# A nanobody against the CRISPR-associated endoribonuclease Cas2

Target, bacterial Cas2: MARRRHLIAYDIADERRLRRVVKVMESYGERLQYSVFLCDMSPGGLARWRSEILDVIDLSVDSVVVIDVGSPGQEDLTVIGAPRTLPRSGAMIV

Starting nanobody, numbered sequentially like the target: QVQLVESGGGLVQAGGSLRLSCTASGRSISSLIMAWFRQAPGKEREFLATVIGKKDSTYYMDSVKGRFTISRDKGKNTVYLQMDSLKPEDTAVYYCTAIDLSSNPSVYWGQGTQVTVSS

A model of the two together, with the target as the first chain:
């Protein structure tokens, strides 16, 4: 399955959880800026990422947003996963 | 609720410049991640640039780096995209996006503004 580029932003309320989230994010992509990553993931990679993030975050206070921005490296063409069109594939936690 | 209104689009010759504006209402842009996207006819929407945080940390995709500049005016609750050295391939509808990471996470989109670059 082809990888797709995802813009992932998060707000983690606890420093210990934040460090764990960053460790997960670094295994999937590159930090663009504080709490924003760009991750090129296949559908299977996205599912694994979602599972790992859900094991770390506290759904009552933490927030994660995922935007599908398109195929990596291809003319930087993009598909935006608008929040109203995503079933929040689990990555949009609350 | 956040509403976003883009403006500043139009027709420009290749090599020219335009400045897009995106004015937010409902929330201060200082608490949001602000971004610009575009979509050309028949193509997937493309992420271009983002700005976040009190110190205006920015990031640009390679396709626009060095030509486009994202900035904010917090007093006007407005984010800008200054587009220089425009090329025909920059022709698209440009969308402003706000990412809200508060207790009810959301992504908000503007209606879009058309930019047409003629050769």
């Amino acid at each position: 399955m082809a990888r797709r580029r995802h813009l992932i932003a998060y707000d983690i309320a606890d420093e210990r959880r934040l460090r764990r989230v960053v460790k997960v994010m670094e295994s999937y992509g590159e930090r663009l800026q504080y709490s924003v990553f760009l991750c090129d993931m296949s559908p299977g990679g996205l599912a694994r990422w979602r599972s790992e993030i859900l094991d770390v975050i506290d759904l009552s206070v933490d927030s994660v947003v995922v935007i599908d921005v398109g195929s990596p490296g291809q003319e930087d063409l993009t598909v935006i996963g608008a929040p109203r069109t995503l079933p929040r594939s689990g990555a949009m936690i609350v | 609720q956040v509403q976003l209104v883009e403006s500043g689009g139009g027709l420009v010759q290749a090599g020219g410049s335009l400045r897009l504006s995106c004015t937010a209402s409902g929330r201060s842009i200082s608490s949001l991640i602000m971004a610009w996207f575009r979509q050309a006819p028949g193509k997937e929407r493309e992420f271009l640039a983002t700005v976040i945080g009190k110190k205006d940390s920015t990031y640009y995709m390679d396709s626009v780096k060095g030509r486009f500049t994202i900035s904010r005016d917090k007093g006007k609750n407005t984010v800008y995209l200054q587009m220089d050295s425009l090329k025909p391939e920059d022709t698209a509808v440009y969308y402003c996006t706000a990412i809200d990471l508060s207790s009810n996470p959301s992504v908000y989109w503007g209606q879009g503004t058309q930019v047409t670059v003629s050769s």

All structures and binding effects described here come from computation, and none has been measured.

## I52H/K55H/T58I

In the binder's CDR2, Ile52 packs against target Gln33, Thr58 grazes it, and Lys55 has no stable partner. The variant is predicted to bind much better and becomes the template. The pose shifts, both histidines lie against target Tyr34, and Ile58 makes no lasting contact. Flat imidazole rings plausibly suit this aromatic loop residue, although no mutation is tested alone.

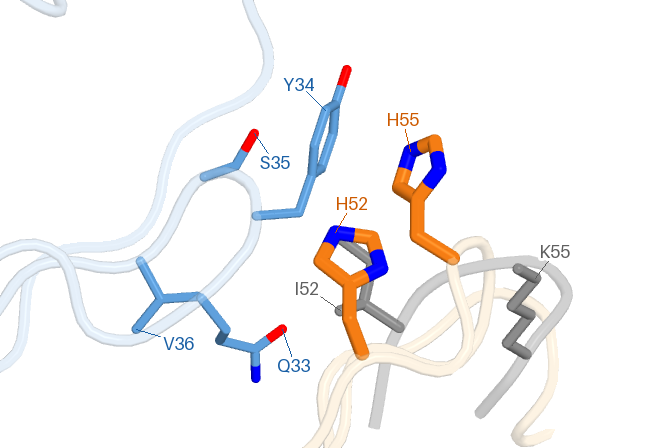
I52H and K55H near target Gln33 and Tyr34, with old side chains gray, new ones orange and target residues blue. Throughout, dashed lines are the polar contacts of just the one model drawn; the text goes by what most predictions agree on, which may be fewer bonds.

## H55K/Y59A/L101I

Binder His55 contacts target Tyr34, and Tyr59 contacts target Leu32. In CDR3, Leu101 covers target Ala9, Tyr10, Asp11, Ser63 and Val65. Predicted binding is much worse, so the template stays. In a shifted pose, Lys55 and Ala59 keep their partners, but Ile101 loses target Ser63. Removing two rings and altering the leucine's shape may all loosen the packing.

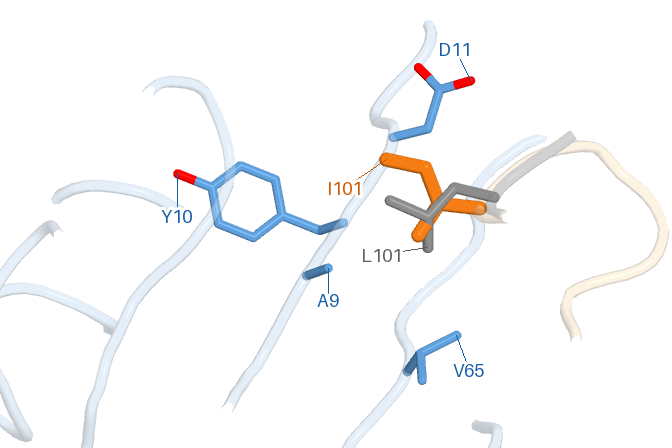
L101I near target Ala9, Tyr10, Asp11 and Val65, with the old binder laid onto the new pose.

## I99M/S103Q/S106M

In CDR3, Ile99 rests on target Val65 and Ile67, Ser103 meets target Arg84, and Ser106 has no steady contact. This variant is predicted to bind better and takes over as the template. Met99 bridges target Leu7 and Ile67, while Gln103 and Met106 only brush target Ala82 and Val65, respectively. Framework Arg45 gains a hydrogen bond to the backbone of target Val69. A flexible, unbranched methionine at 99 may fit better between the hydrophobic strand residues.

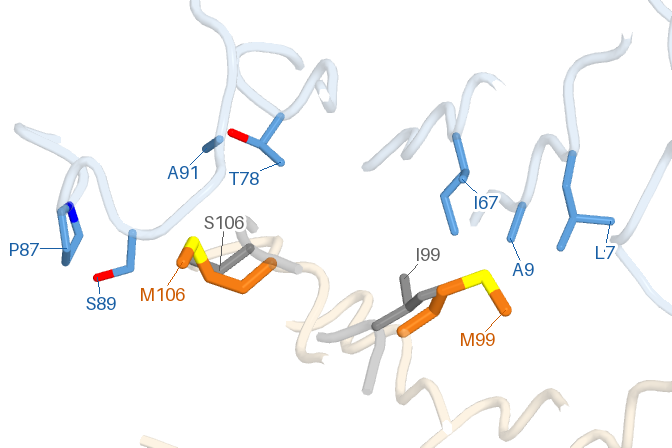
I99M and S106M, with target residues including Leu7, Ala9 and Ile67.

## I58V/L101V/P105S

Binder Ile58 now skims target Gln33, and Pro105 lies on target Ser63. Leu101 fills its site, which now includes target Val64, and hydrogen-bonds to Ser63 through the backbone. The variant is predicted to bind much worse and is dropped. The pose moves, Val101 stops packing on target Ser63 and Val64, Ser105 touches only lightly, and binder Arg45 loses its bond to Val69. Valine is probably too short, and losing proline may loosen CDR3.

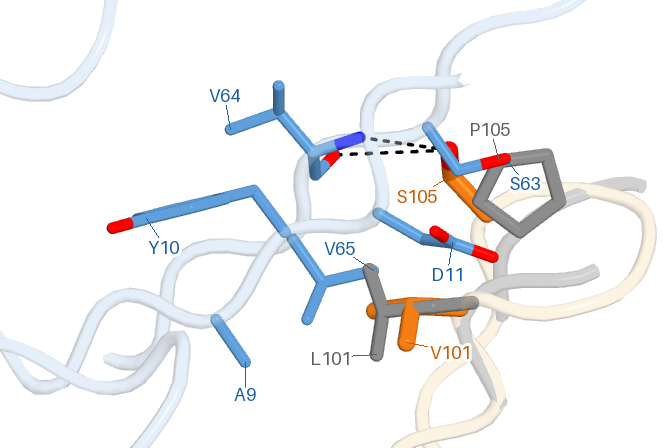
L101V and P105S near target Ala9 and Ser63 to Val65, with the old binder laid onto the new pose.

## H55Y/M99F/Q103I

Binder His55 sits on target Tyr34, Met99 spans target Leu7 and Ile67, and Gln103 grazes target Ala82. Much worse binding is predicted, and the template is kept. Yet each replacement retains its partners, and Phe99 adds target Ala9. The contacts do not explain the loss.

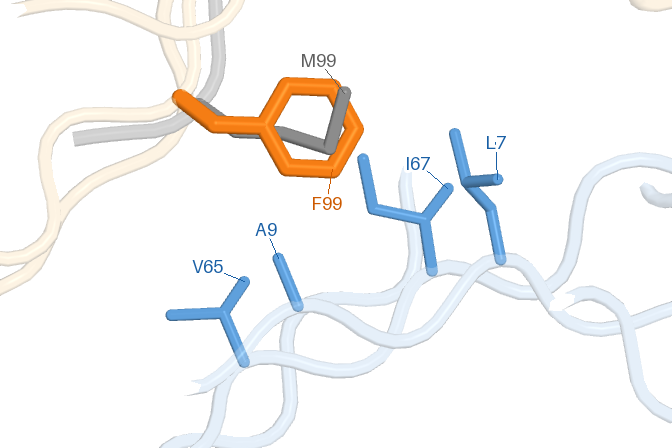
M99F among target Leu7, Ala9, Val65 and Ile67.

## V51L/M99Q/N104V

Binder Val51 lightly touches target Gln33, Met99 occupies the Leu7 and Ile67 patch, and Asn104 has no regular partner. The variant is predicted to bind much worse and is discarded. No reliable pose emerges. Glutamine resembles methionine in length, but burying its polar amide among hydrocarbon side chains could be costly.

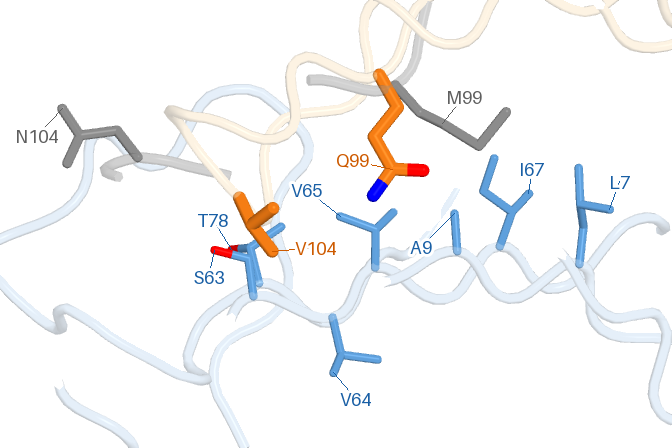
M99Q and N104V laid onto the template's pose, with target Leu7, Val65 and Ile67 among the residues drawn.

## H55R/L101F/M106A

Binder His55 meets target Tyr34, Leu101 nestles between the strands bearing target Ala9 and Val65, and Met106 brushes Val65. Predicted binding is far worse, leaving the template in place. The variant cannot be positioned with confidence. One possible cause is that a rigid phenyl ring overfills the leucine site.

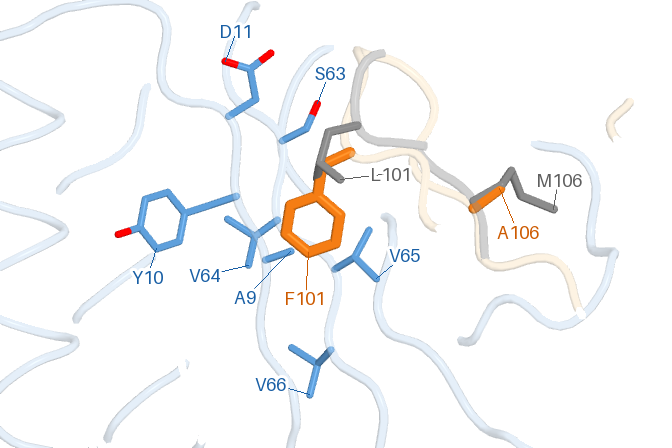
L101F and M106A laid onto the template's pose, near target Ala9 to Asp11 and Ser63 to Val66.

## H52D/H55R/M106E

Both binder histidines pack on target Tyr34, His52 also makes a backbone hydrogen bond with target Gln33, and Met106 skims target Val65. The variant is predicted to bind worse and is not adopted. Arg55 keeps Tyr34, but Asp52 makes only glancing contacts and Glu106 no steady ones. The shifted binder gains contacts with target Leu38 and Gln33 while losing the bond from its Arg45 to Val69. A small carboxylate is probably a poor substitute for a ring beside tyrosine.

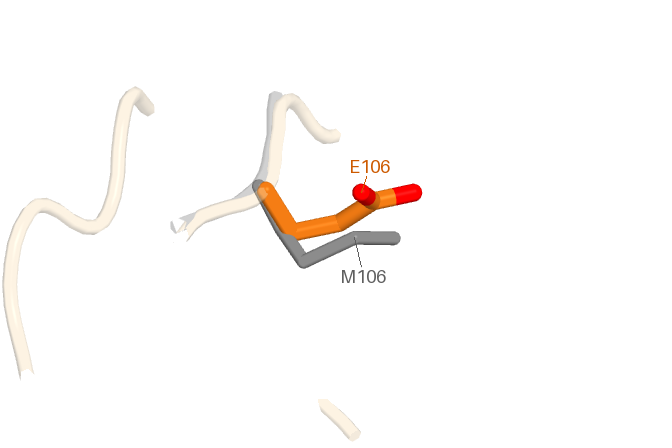
M106E with the old binder laid onto the new pose, and no target residue close enough to draw.

## T50L/L101I/P105A

Binder Thr50 hydrogen-bonds to target Gln33, Leu101 spans its two target strands, and Pro105 rests on target Ser63. The prediction is for much worse binding, so the template stands. Leu50 reaches target Leu7 but lacks the hydroxyl for that bond. Ile101 no longer packs on target Ser63 or Val64, and Ala105 makes only faint contacts. Binder Ser57 gains a backbone bond with Gln33, but His52 loses one, and Ile33 and Arg45 also lose contacts. The extra hydrophobic contact apparently cannot offset these losses.

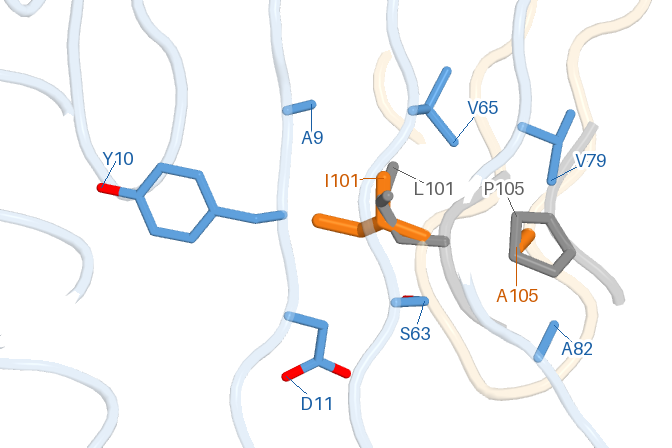
L101I and P105A, with target residues including Ala9, Ser63, Val65 and Val79.

## S57T/L101Y/S102T

Binder Ser57 hydrogen-bonds to target Gln33, while Leu101 and Ser102 both make backbone bonds with target Ser63. This combination is predicted to bind much worse and is set aside. Its pose is uncertain. Tyrosine may be too bulky at 101, and the threonines' added methyl groups could crowd the hydrogen bonds.

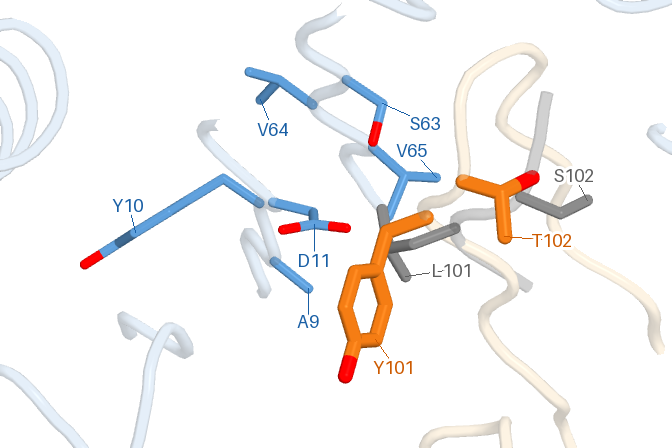
L101Y and S102T near target Ala9 to Asp11 and Ser63 to Val65.

## H52Y/Y59R/N104Q

Binder His52 engages target Gln33 and Tyr34, Tyr59 covers target Leu32, and Asn104 lacks a stable partner. Predicted binding is much worse, and the template remains. With no dependable pose, the cause is unclear. Tyrosine may be too long at 52, and arginine places a charge beside a hydrophobic residue.

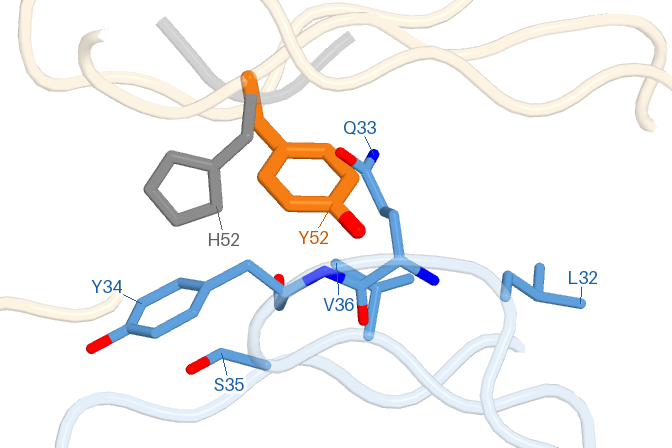
H52Y laid onto the template's pose, beside target Leu32 to Val36.

## H55R/S57T/Q103P

Binder His55 and Ser57 contact target Tyr34 and Gln33, respectively, and Gln103 grazes target Ala82. The variant, predicted to bind much worse, is rejected. It has no well-defined pose. An earlier variant with Arg55 did have one, so crowding by Thr57 or a backbone constrained by Pro103 may contribute.

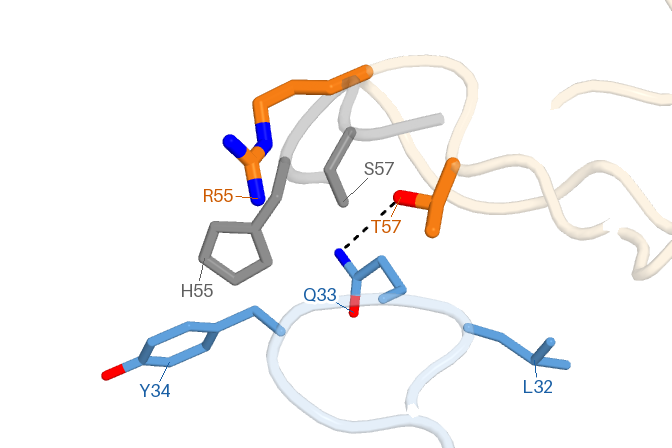
S57T and H55R near target Leu32, Gln33 and Tyr34.

## H52Y/H55K/M99F

The binder's histidines lie against target Tyr34, and Met99 against target Leu7 and Ile67. Binding is predicted to be far worse, and the template is unchanged. No trustworthy pose is found. Lys55 and Phe99 have each appeared in variants with defined poses, which casts suspicion on Tyr52 or on the combination.

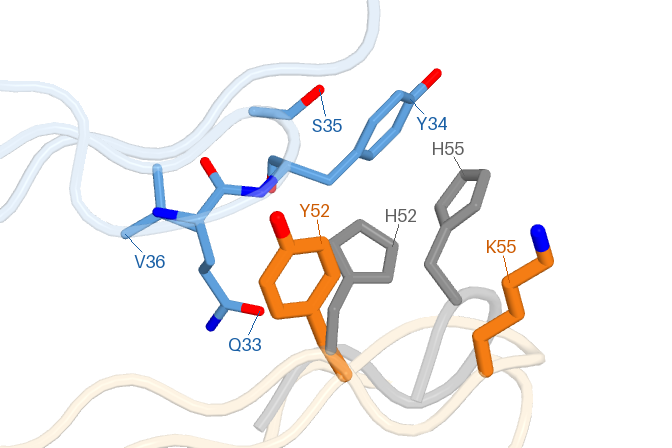
H52Y and H55K laid onto the template's pose, beside target Gln33 to Val36.

## S57G/M99F/P105R

Binder Ser57 bonds to target Gln33, Met99 contacts target Leu7 and Ile67, and Pro105 meets target Ser63. The variant is predicted to bind much worse and is not kept. Its placement is unresolved. Glycine removes a hydroxyl and arginine replaces a compact ring, so both loops may become less ordered.

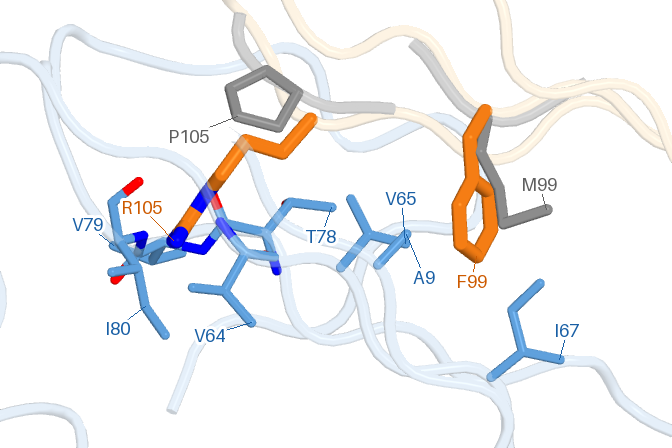
P105R and M99F laid onto the template's pose, with target residues including Val65, Ile67 and Ile80.

## H52Y/H55K/L101V

Binder His52 and His55 share target Tyr34, while Leu101 reaches from target Ala9 to Val65. Much worse predicted binding leaves the template as it is. No convincing pose results, as with the earlier Tyr52 variants. Altering the histidine pair while shortening residue 101 may weaken two anchors at once.

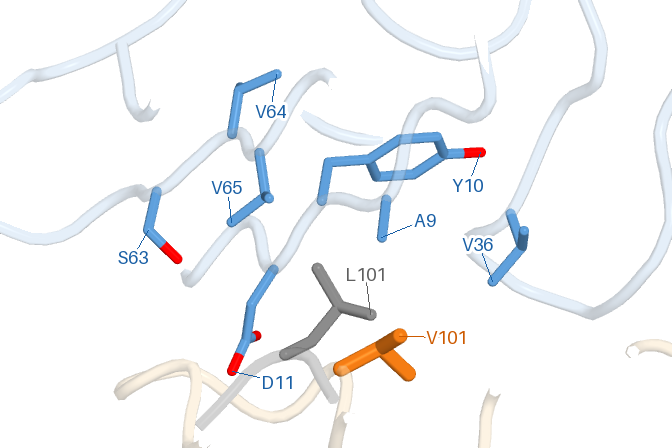
L101V near target Ala9 to Asp11 and Ser63 to Val65.

## I33L/L101V/N104Q

In CDR1, Ile33 packs on target Val36. Binder Leu101 occupies its usual site, and Asn104 has no steady contact. This variant is predicted to bind much worse and does not replace the template. Leu33 keeps Val36, and Gln104 brushes target Arg84. Val101 loses target Val64 and the backbone bond with Ser63, while binder Arg45 and Thr50 lose hydrogen bonds too. The shorter side chain may seat the whole binder less well.

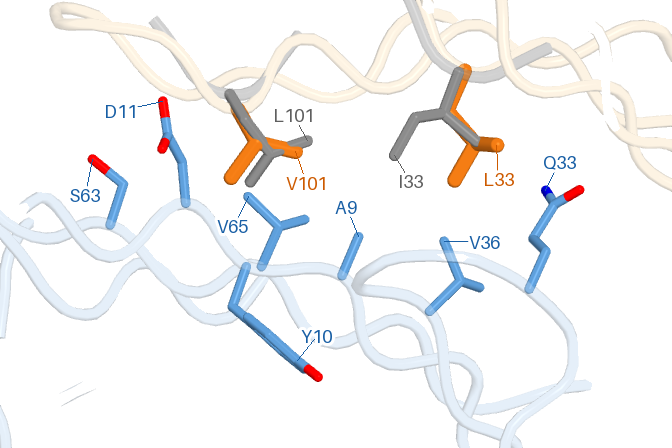
L101V and I33L, with target residues including Ala9, Val36, Ser63 and Val65.

## V51T/T97N/P105L

Binder Val51 and Thr97 lightly touch target Gln33 and Ile67, respectively, and Pro105 packs on target Ser63. The variant is predicted to bind much worse and is dropped. It yields no reliable pose. Losing proline's backbone constraint could matter, as could changes to the two residues that may support the loops.

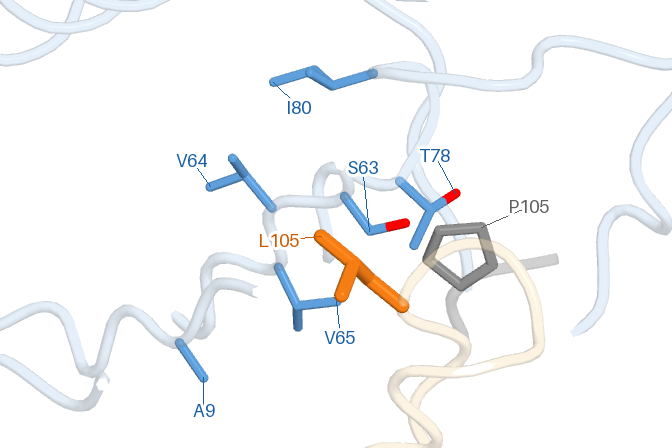
P105L laid onto the template's pose, near target Ser63 to Val65, Thr78 and Ile80.

## The resulting design

The best design carries I52H/K55H/T58I and I99M/S103Q/S106M. It is predicted to bind much better than the starting nanobody, with a confidently modelled interface.

Its sequence: QVQLVESGGGLVQAGGSLRLSCTASGRSISSLIMAWFRQAPGKEREFLATVHGKHDSIYYMDSVKGRFTISRDKGKNTVYLQMDSLKPEDTAVYYCTAMDLSQNPMVYWGQGTQVTVSS

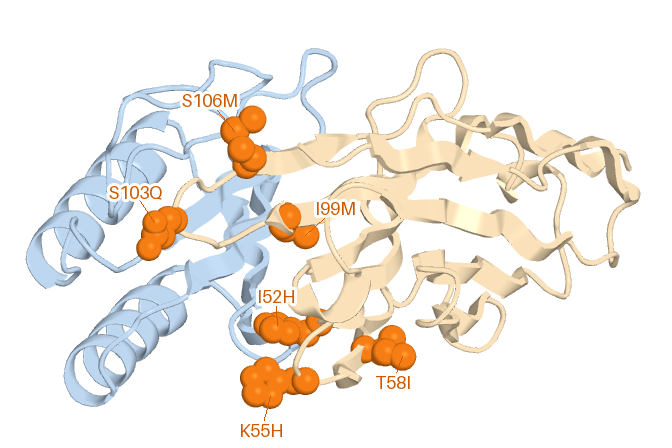
The final complex, with the target pale blue, the binder pale orange and side chains that differ from the start as orange spheres.

## What Cas2 wants from a binder

The predictions favor hydrophobic side chains of moderate size against the target's strands. Binder Leu101 contacts target Ala9 to Asp11 and Ser63 to Val65, and Met99 bridges target Leu7 and Ile67. Binder Pro105 packs on target Ser63, with which residues 101 and 102 make backbone hydrogen bonds.

Around target Gln33 and Tyr34, the predictions favor compact polar groups: hydroxyls at binder positions 50 and 57, and histidines at 52 and 55. Binder Tyr59 covers target Leu32.

The framework, which was never mutated, completes the modelled interface. Its Phe37, Phe47, Met61 and Trp109 supply hydrophobic packing, Glu44 forms a salt bridge with target Arg4, and Arg45 bonds to the backbone of target Asp68 and Val69.

The predictions disfavor β-branched or aromatic residues at binder position 101, phenylalanine or glutamine at 99, and replacing His52, His55, Ser57 or Pro105. Because the mutations always came in groups, these are recurring patterns or plausible inferences rather than isolated effects.